The binder covers a mostly helical surface of the transcriptional regulator MraZ from a Planctomycetota bacterium, along with neighbouring loops and a little strand. Every structure and binding outcome here comes from a computational prediction, not from measurement.

The target sequence is: MGVLSGHELAQIDKQGRIVVPTLFRPALGGEFYAFPDGRYAGCLVFAPREWFAKMVDELRQQVERFREITQERLDEELLKQADRWVAAFQYLVGCSKILKMDGQGRVVLPEGLLRIAGLSRDMRVIVAGMVEVVKVWSQEAWERFRGEVTAHYRFLMTRGELGGKG

The starting design, a 70-residue minibinder, is: SIWDELEELAKDKDKLIEKLKELIEEGDGDDEISLKYLLFIAEFFAIINRIFGGFDFDFDDVLDFIRRFR

The two are predicted to dock like this:
């Protein structure tokens, strides 16, 4: 239902607090998961609790299906490779933290989480809706993201594939 | 070969997953475990990428695995 869209300037203060823009508060709720972005340094993700739990549960189900499928024929190399993926999943979940938003939209961002995400205290940031999640961007990471999206869009427009062919 | 076709599909996650499911349903036993592992990796990677984002999970391991059979 709720599509998270739009972006606003915000500040991570010297105590590591950020005020979540009012637009995003209903979808995030009073408690949500925060974790570093997997693609961009300088980007932190805020994910609604139910959405994150659903995604983690889907990953768990995939692991169980794989184990059921391989029980009949054990291949040591395949099991070793699967263990690598499970370990990566466990690491990513381990980097996630539940954060609480107070009645005025303030959230304390732990220093360790900021450091892993490539953000810092006393920093201007962009808070953006990304459909299902909210992302907090350093200005440099935001400009890189925008530049990549714009270049891809221009690439498509310059290929002539939109020249009205049927 | 089937593995060459899978390599061509590797950059379109939805098509790769659909083809793998099709092959597994038709399957005989020689490639079945490899195909099931590949399907696990593709689906697991798709979900992780949806949560965390990043091209870090963009099928590099899947491509390496496929290339062993091409």
């Amino acid at each position: 239902m709720g599509v998270l869209s739009g972006h606003e300037l915000a500040q991570i203060d010297k105590q590591g607090r950020i005020v979540v823009p009012t637009l995003f508060r209903p979808a995030l709720g009073g408690e949500f998961y925060a974790f570093p972005d997997g693609r961009y340094a300088g980007c932190l993700v805020f994910a609604p609790r139910e959405w994150f739990a659903k995604m983690v549960d889907e990953l768990r189900q995939q692991v169980e299906r794989f184990r059921e499928i391989t029980q009949e024929r054990l291949d040591e190399e395949l099991l070793k490779q699967a263990d690598r993926w499970v370990a990566a999943f466990q690491y990513l979940v381990g980097c996630s933290k539940i954060l609480k938003m107070d009645g005025q939209g303030r959230v304390v961002l732990p220093e360790g989480l900021l450091r892993i995400a490539g953000l810092s205290r006393d920093m201007r940031v962009i808070v953006a809706g990304m459909v299902e999640v909210v992302k907090v961007w350093s200005q440099e990471a935001w400009e890189r993201f925008r530049g990549e999206v714009t270049a891809h869009y221009r690439f498509l427009m310059t290929r002539g594939e939109l020249g009205g062919k049927g | 070969s089937i593995w060459d076709e899978l390599e061509e599909l590797a950059k379109d996650k939805d098509k790769l997953i659909e083809k793998l499911k099709e092959l597994i349903e038709e399957g005989d036993g020689d490639d079945e475990i490899s195909l099931k592992y590949l399907l696990f990796i593709a689906e697991f990677f798709a979900i992780i990428n949806r949560i965390f984002g990043g091209f870090d999970f963009d099928f590099d391991d899947v491509l390496d695995f496929i290339r062993r059979f091409r």

Each mutant is built from the best design so far, called the reference, and compared with it. Changes are always in the binder.

The starting design has no reliable placement on the target, so its contacts are unknown. How would F44M, in its third helix, alter predicted engagement?

Prediction: Engagement stays about the same. Trading the ring for a flexible hydrophobic chain leaves the placement uncertain, and the reference stands.

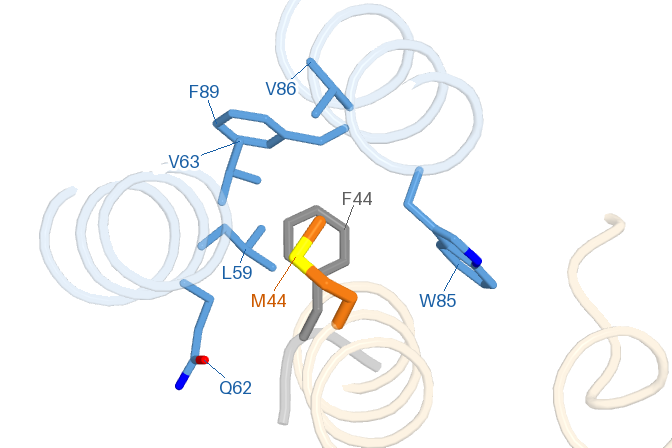
F44M near target Leu59, Trp85 and Phe89, with the old side chain gray, the new one orange and target residues blue. Only one of the repeated predictions is pictured each time, with dashes for its possible hydrogen bonds; the text goes by what most predictions agree on, which may be fewer bonds.

Is a mutant with E43T and I47V, in the same helix, worth synthesizing for tighter predicted binding?

Prediction: No, it probably binds worse. Both side chains shrink and one loses its charge, but with no dependable pose, contacts cannot explain the decline.

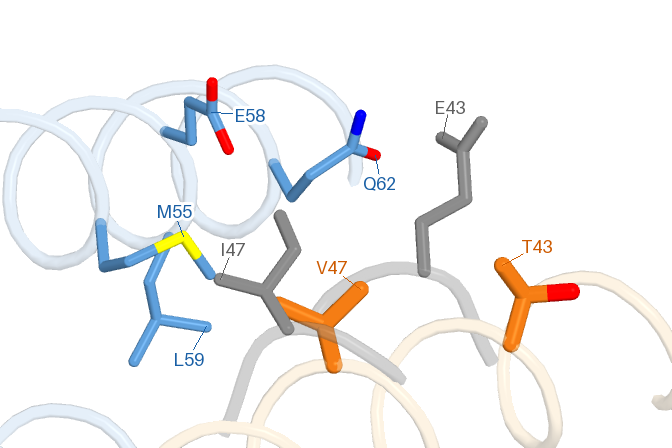
E43T and I47V near target Met55, Glu58, Leu59 and Gln62.

Does predicted binding rise after I51Y and F52L, further along that helix?

Prediction: Yes, it rises, and a credible pose appears. Binder Tyr51 lies against target Trp51, Lys54, Met55 and Glu58, hydrogen bonding to the glutamate, while binder Leu52 meets target Phe35, Trp51 and Met55. Together they plausibly anchor the helix end. This mutant becomes the reference.

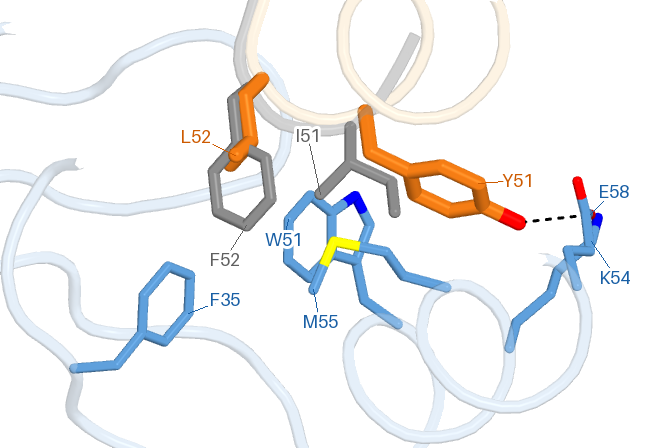
I51Y and F52L beside target Phe35, Trp51, Met55 and Glu58.

Binder Lys36 touches target Ile69, and binder Tyr51 covers the patch around target Trp51. Do K36R and Y51S reduce predicted affinity?

Prediction: Yes, affinity seems to decrease, and the pose becomes uncertain. Serine is too short to replace the ring, a likely cause, though the arginine may contribute.

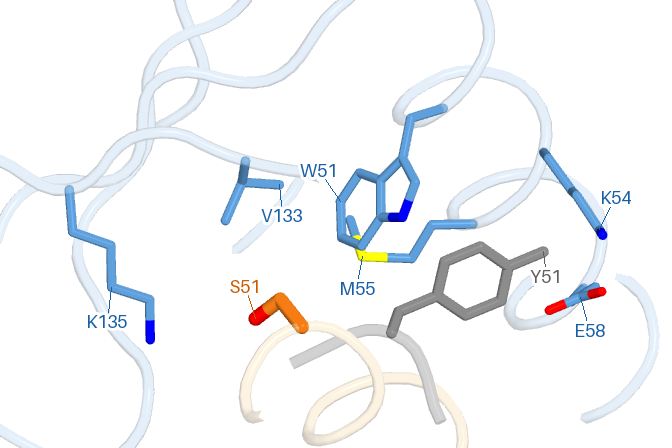
Y51S beside target Trp51, Lys54, Met55 and Glu58.

Binder Tyr37 contacts target Phe66, Leu78, Gln81 and Ala82, with a hydrogen bond to Gln81. Binder Glu43 touches target Gln62 and forms a salt bridge with Arg65. What happens to predicted binding with Y37I and E43H?

Prediction: It likely stays put, so the reference is kept. Ile37 retains only target Leu78, and His43 hydrogen bonds to target Gln62 but loses the bridge. Gains elsewhere may compensate: binder Asp61 pairs with target Arg84, and binder Phe69 reaches target Leu78.

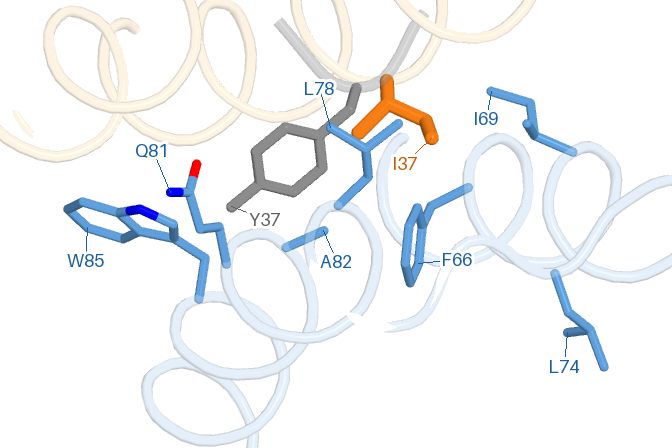
Y37I beside target Phe66, Leu78, Gln81 and Ala82.

Binder Ile33 rests on target Arg73 and Leu74, and binder Tyr51 bonds to target Glu58. Do I33K and Y51I give better predicted affinity than the reference has?

Prediction: No, poorer affinity, with no trustworthy placement. Lysine brings positive charge near a target arginine, and isoleucine lacks tyrosine's ring and hydroxyl. Either could be responsible.

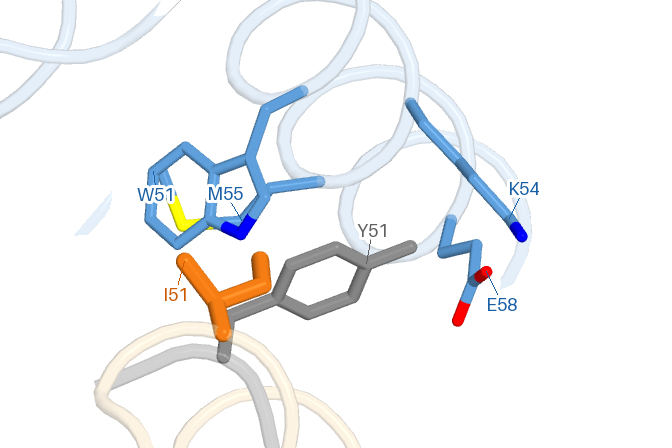
Y51I beside target Trp51, Lys54, Met55 and Glu58.

Binder Ile47 sits against target Glu58, Leu59 and Gln62. How would I47M alter predicted engagement?

Prediction: It weakens engagement, and the model no longer settles on a pose. Methionine is also hydrophobic, so the site probably prefers isoleucine's compact, branched shape.

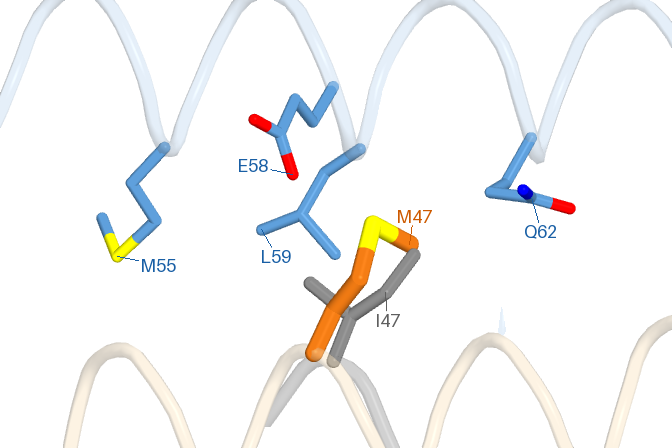
I47M beside target Glu58, Leu59 and Gln62.

Binder Tyr37 hydrogen bonds to target Gln81 from among hydrophobic neighbours, and binder Asp61, in the fourth helix, grazes target Trp85. Is a mutant with Y37F and D61E worth synthesizing for tighter predicted binding?

Prediction: Yes, the expected gain is large, and this becomes the reference. Phe37 contacts target Phe66, Leu74, Leu78 and Ala82, while Glu61 makes no lasting contact. Binder Phe65 gains target Trp85, and binder Arg68 and Phe69 gain target Leu78, although binder Phe40 leaves target Ala82. A ring without a hydroxyl may suit this oily pocket better, but neither change is tested alone.

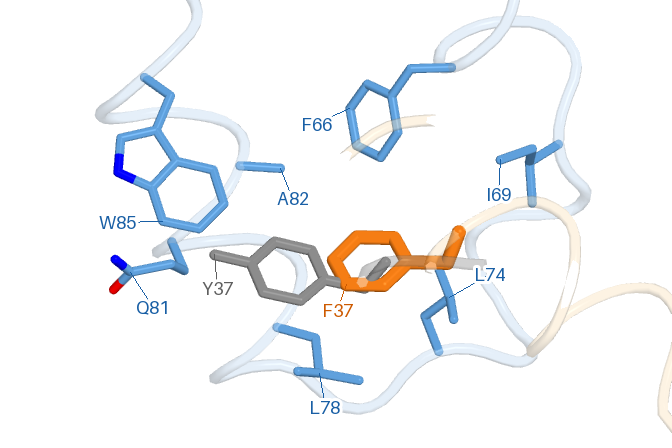
Y37F beside target Phe66, Leu74, Leu78 and Ala82.

Binder Phe69, near the chain's end, leans on target Leu78. Does predicted binding rise after F69L?

Prediction: Yes, it rises, and the change is carried forward. Leucine keeps that contact, and binder Phe57, in a loop, now reaches target Trp85. The smaller side chain may let the binder settle more snugly.

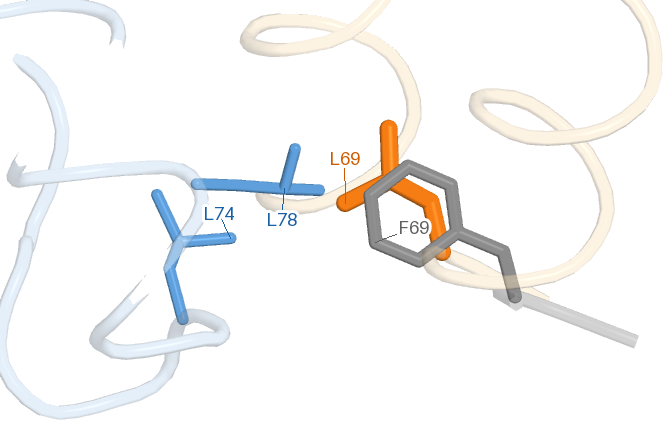
F69L beside target Leu74 and Leu78.

Binder Lys36 touches target Ile69, and binder Ile47 meets target Glu58, Leu59 and Gln62. Do K36M and I47T reduce predicted affinity?

Prediction: Yes, affinity seems to decrease. Met36 keeps its contact, and Thr47 holds target Leu59 and hydrogen bonds to Gln62. Despite some new contacts elsewhere, binder Ile41, Phe57 and Phe65 all leave target Trp85, and that lost hydrophobic cover may outweigh the gains.

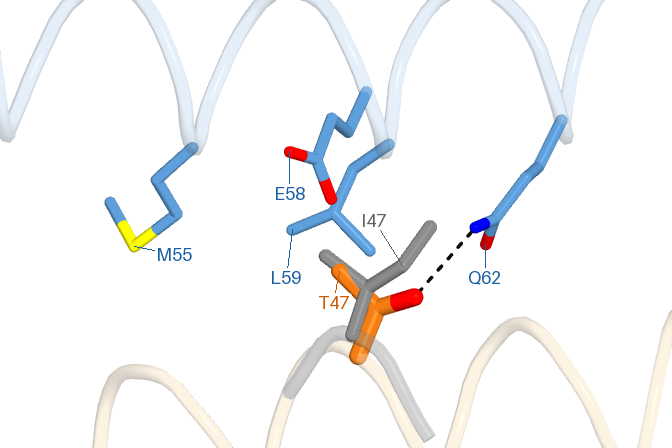
I47T beside target Glu58, Leu59 and Gln62.

Binder Glu43 pairs with target Arg65, while Asp56, in a binder loop, has no steady partner on the target. What happens to predicted binding with E43H and D56N?

Prediction: It likely drops sharply. His43 touches target Gln62 without the salt bridge, binder Ile41 loses target Trp85, and Asn56 stays out of contact. Both changes remove negative charge, but their shares of the loss are unclear.

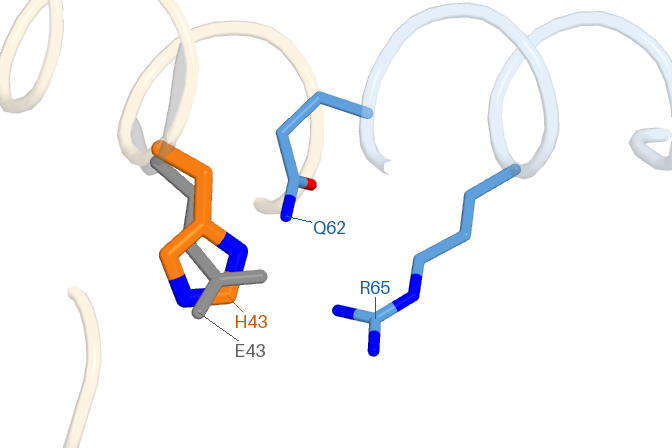
E43H beside target Gln62 and Arg65.

Binder Ser34 brushes target Leu74, and binder Arg50 forms a salt bridge with target Glu58. Do S34A and R50K give better predicted affinity than the reference has?

Prediction: No, poorer affinity. Ala34 remains marginal. Lys50 keeps the bridge but lies close to target Lys54, so repulsion between like charges is a possible cause.

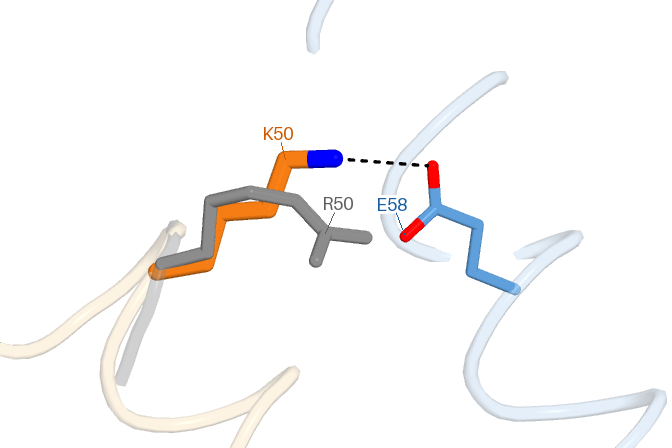
R50K beside target Glu58.

Binder Ile33 now contacts target Thr70, Arg73 and Leu74, and binder Arg50 pairs with target Glu58. How would I33F and R50Y alter predicted engagement?

Prediction: They weaken it greatly, leaving no reliable pose. Phenylalanine may crowd the target loop, and tyrosine cannot form the salt bridge. The two effects cannot be separated.

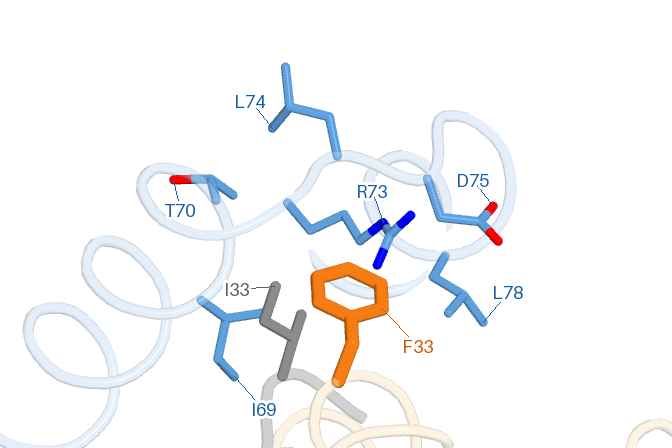
I33F beside target Thr70, Arg73 and Leu74.

Binder Phe44 lies against target Leu59 and Trp85, and binder Phe45 also touches that tryptophan. Is a mutant with F44Y and F45A worth synthesizing for tighter predicted binding?

Prediction: No, it probably binds worse. Tyr44 keeps both contacts and hydrogen bonds to the backbone of target Trp85, but Ala45 hardly reaches that residue. Losing a ring may cost more than the bond returns, or the hydroxyl may itself be unwelcome.

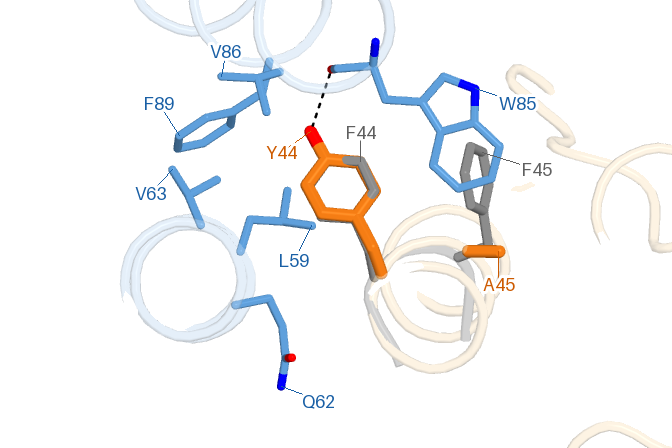
F44Y and F45A beside target Leu59, Trp85 and Phe89.

Binder Glu43 contacts target Gln62 and Arg65. Does predicted binding rise after E43H alone?

Prediction: No, it falls. Histidine keeps Gln62 but loses the salt bridge, which suggests the charge pair is useful and that its loss was offset in the mutant with Y37I. The fall is smaller than with D56N included, so binder Asp56 may matter in a way its contacts do not reveal.

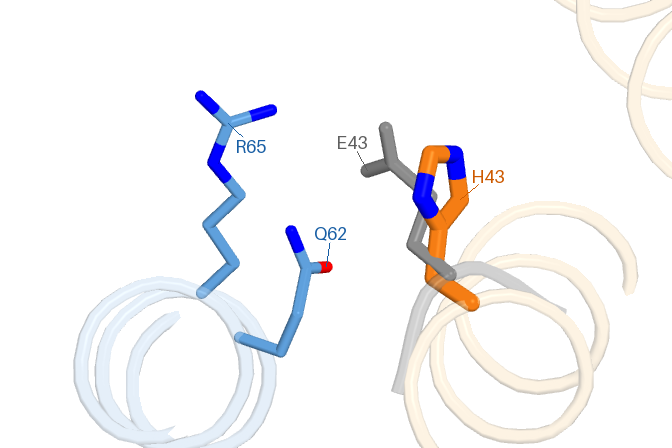
E43H beside target Gln62 and Arg65.

Binder Phe40 rests on target Gln62 and Phe66, and binder Leu52 on target Phe35 and Met55. Do F40L and L52D reduce predicted affinity?

Prediction: Yes, affinity seems to decrease steeply, and the placement becomes uncertain. Aspartate puts a charge against a hydrophobic patch, which is probably costly, and the lost ring at binder position 40 may add to it.

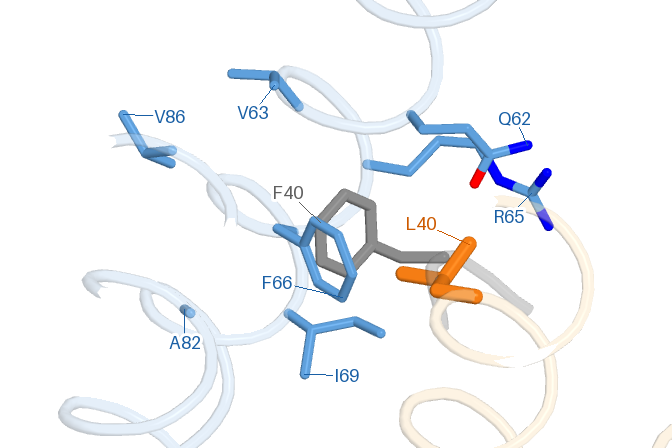
F40L beside target Gln62, Arg65 and Phe66.

Binder Leu52 reaches target Phe35 and Met55. What happens to predicted binding with L52V alone?

Prediction: It likely goes far down. Valine loses Phe35 and only skims target Gly38, Met55 and Leu92. Being hydrophobic is apparently not enough without leucine's reach.

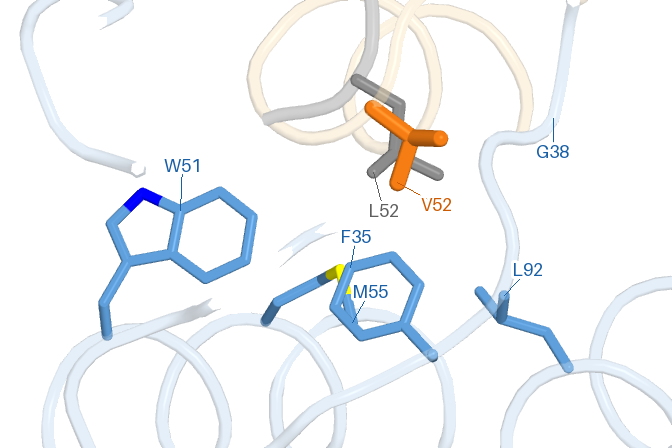
L52V beside target Phe35, Gly38, Met55 and Leu92.

Binder Ile48 touches target Leu59, and binder Leu69 touches target Leu78. Do I48L and L69R give better predicted affinity than the reference has?

Prediction: No, much poorer affinity. Leu48 adds target Trp85, while Arg69 leaves target Leu78 to touch Glu77 and form a salt bridge with Asp75. Binder Ile33 and Phe37 lose target Leu74, and binder Phe65 loses target Trp85. The new contacts seem to come at the expense of hydrophobic ones, though neither change is isolated.

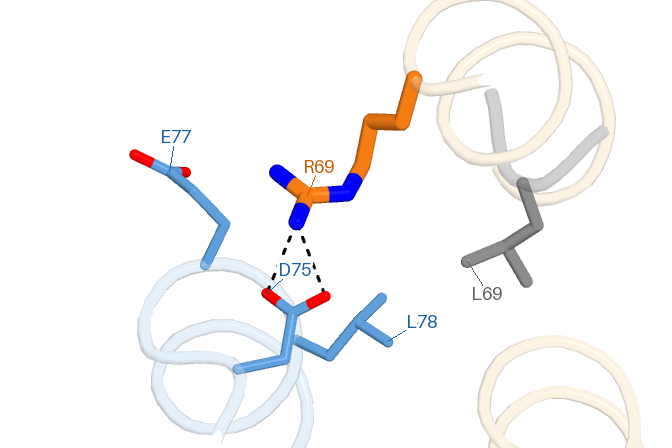
L69R beside target Asp75, Glu77 and Leu78.

Binder Tyr51 spans target Trp51, Lys54, Met55 and Glu58. How would Y51M alter predicted engagement?

Prediction: It weakens engagement. Methionine contacts target Trp51, Phe52 and Met55 but gives up the hydrogen bond to Glu58, and binder Leu52 loses target Met55. A new salt bridge from binder Arg50 to target Glu132 does not make up for it. As with serine and isoleucine, the missing combination of ring and hydroxyl is a likely reason.

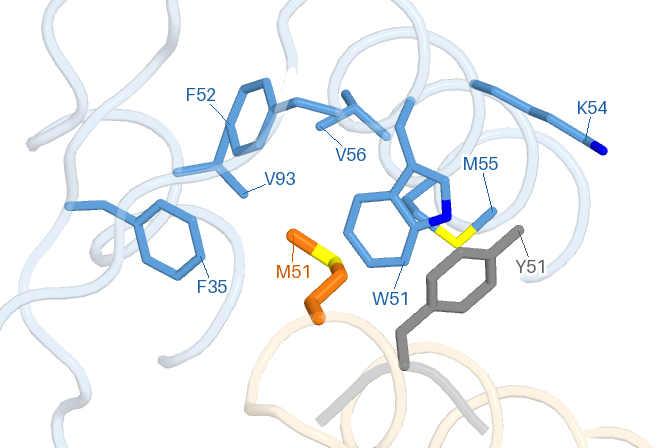
Y51M beside target Trp51, Phe52, Lys54 and Met55.

The best design overall carries Y37F, I51Y, F52L, D61E and F69L. It is predicted to bind far better than the start, with a confidently modelled interface.

Its sequence is: SIWDELEELAKDKDKLIEKLKELIEEGDGDDEISLKFLLFIAEFFAIINRYLGGFDFDFDEVLDFIRRLR

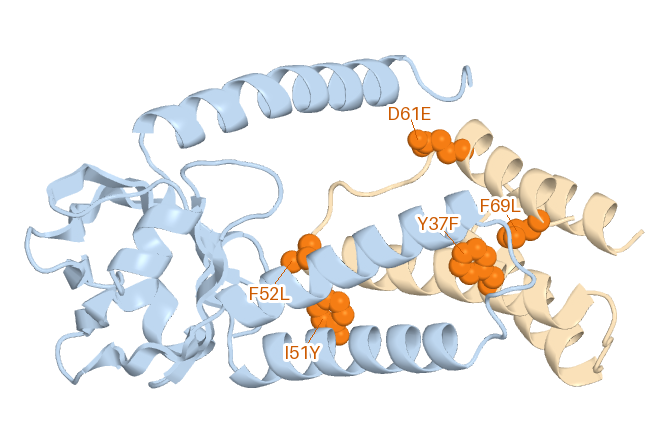
The final complex, with the target pale blue, the binder pale orange and side chains that differ from the start as orange spheres.

The predictions favor a binder that lays a closely fitted hydrophobic stripe along this target, mostly from its third helix. At one end, binder Tyr51 offers a ring to target Trp51 and Met55 and a hydroxyl to Glu58, while binder Leu52 reaches target Phe35. In the middle, branched binder Ile47 and Ile48 meet target Leu59, binder Phe40 meets target Phe66, and binder Ile41, Phe44, Phe45, Phe57 and Phe65 gather around target Trp85. At the other end, binder Ile33, Phe37 and Leu69 cover the patch around target Leu74 and Leu78. Charge pairs line the edges: binder Glu43 with target Arg65, binder Arg50 with target Glu58, and binder Arg68 with target Asp75.

The predictions disfavor shortening binder Leu52, replacing Tyr51 or Ile47, and removing the charge of Glu43. On the weaker evidence of paired changes, they also argue against putting charges into the hydrophobic stripe, trimming its rings, or gaining a polar bond at the cost of cover on target Trp85 and Leu74.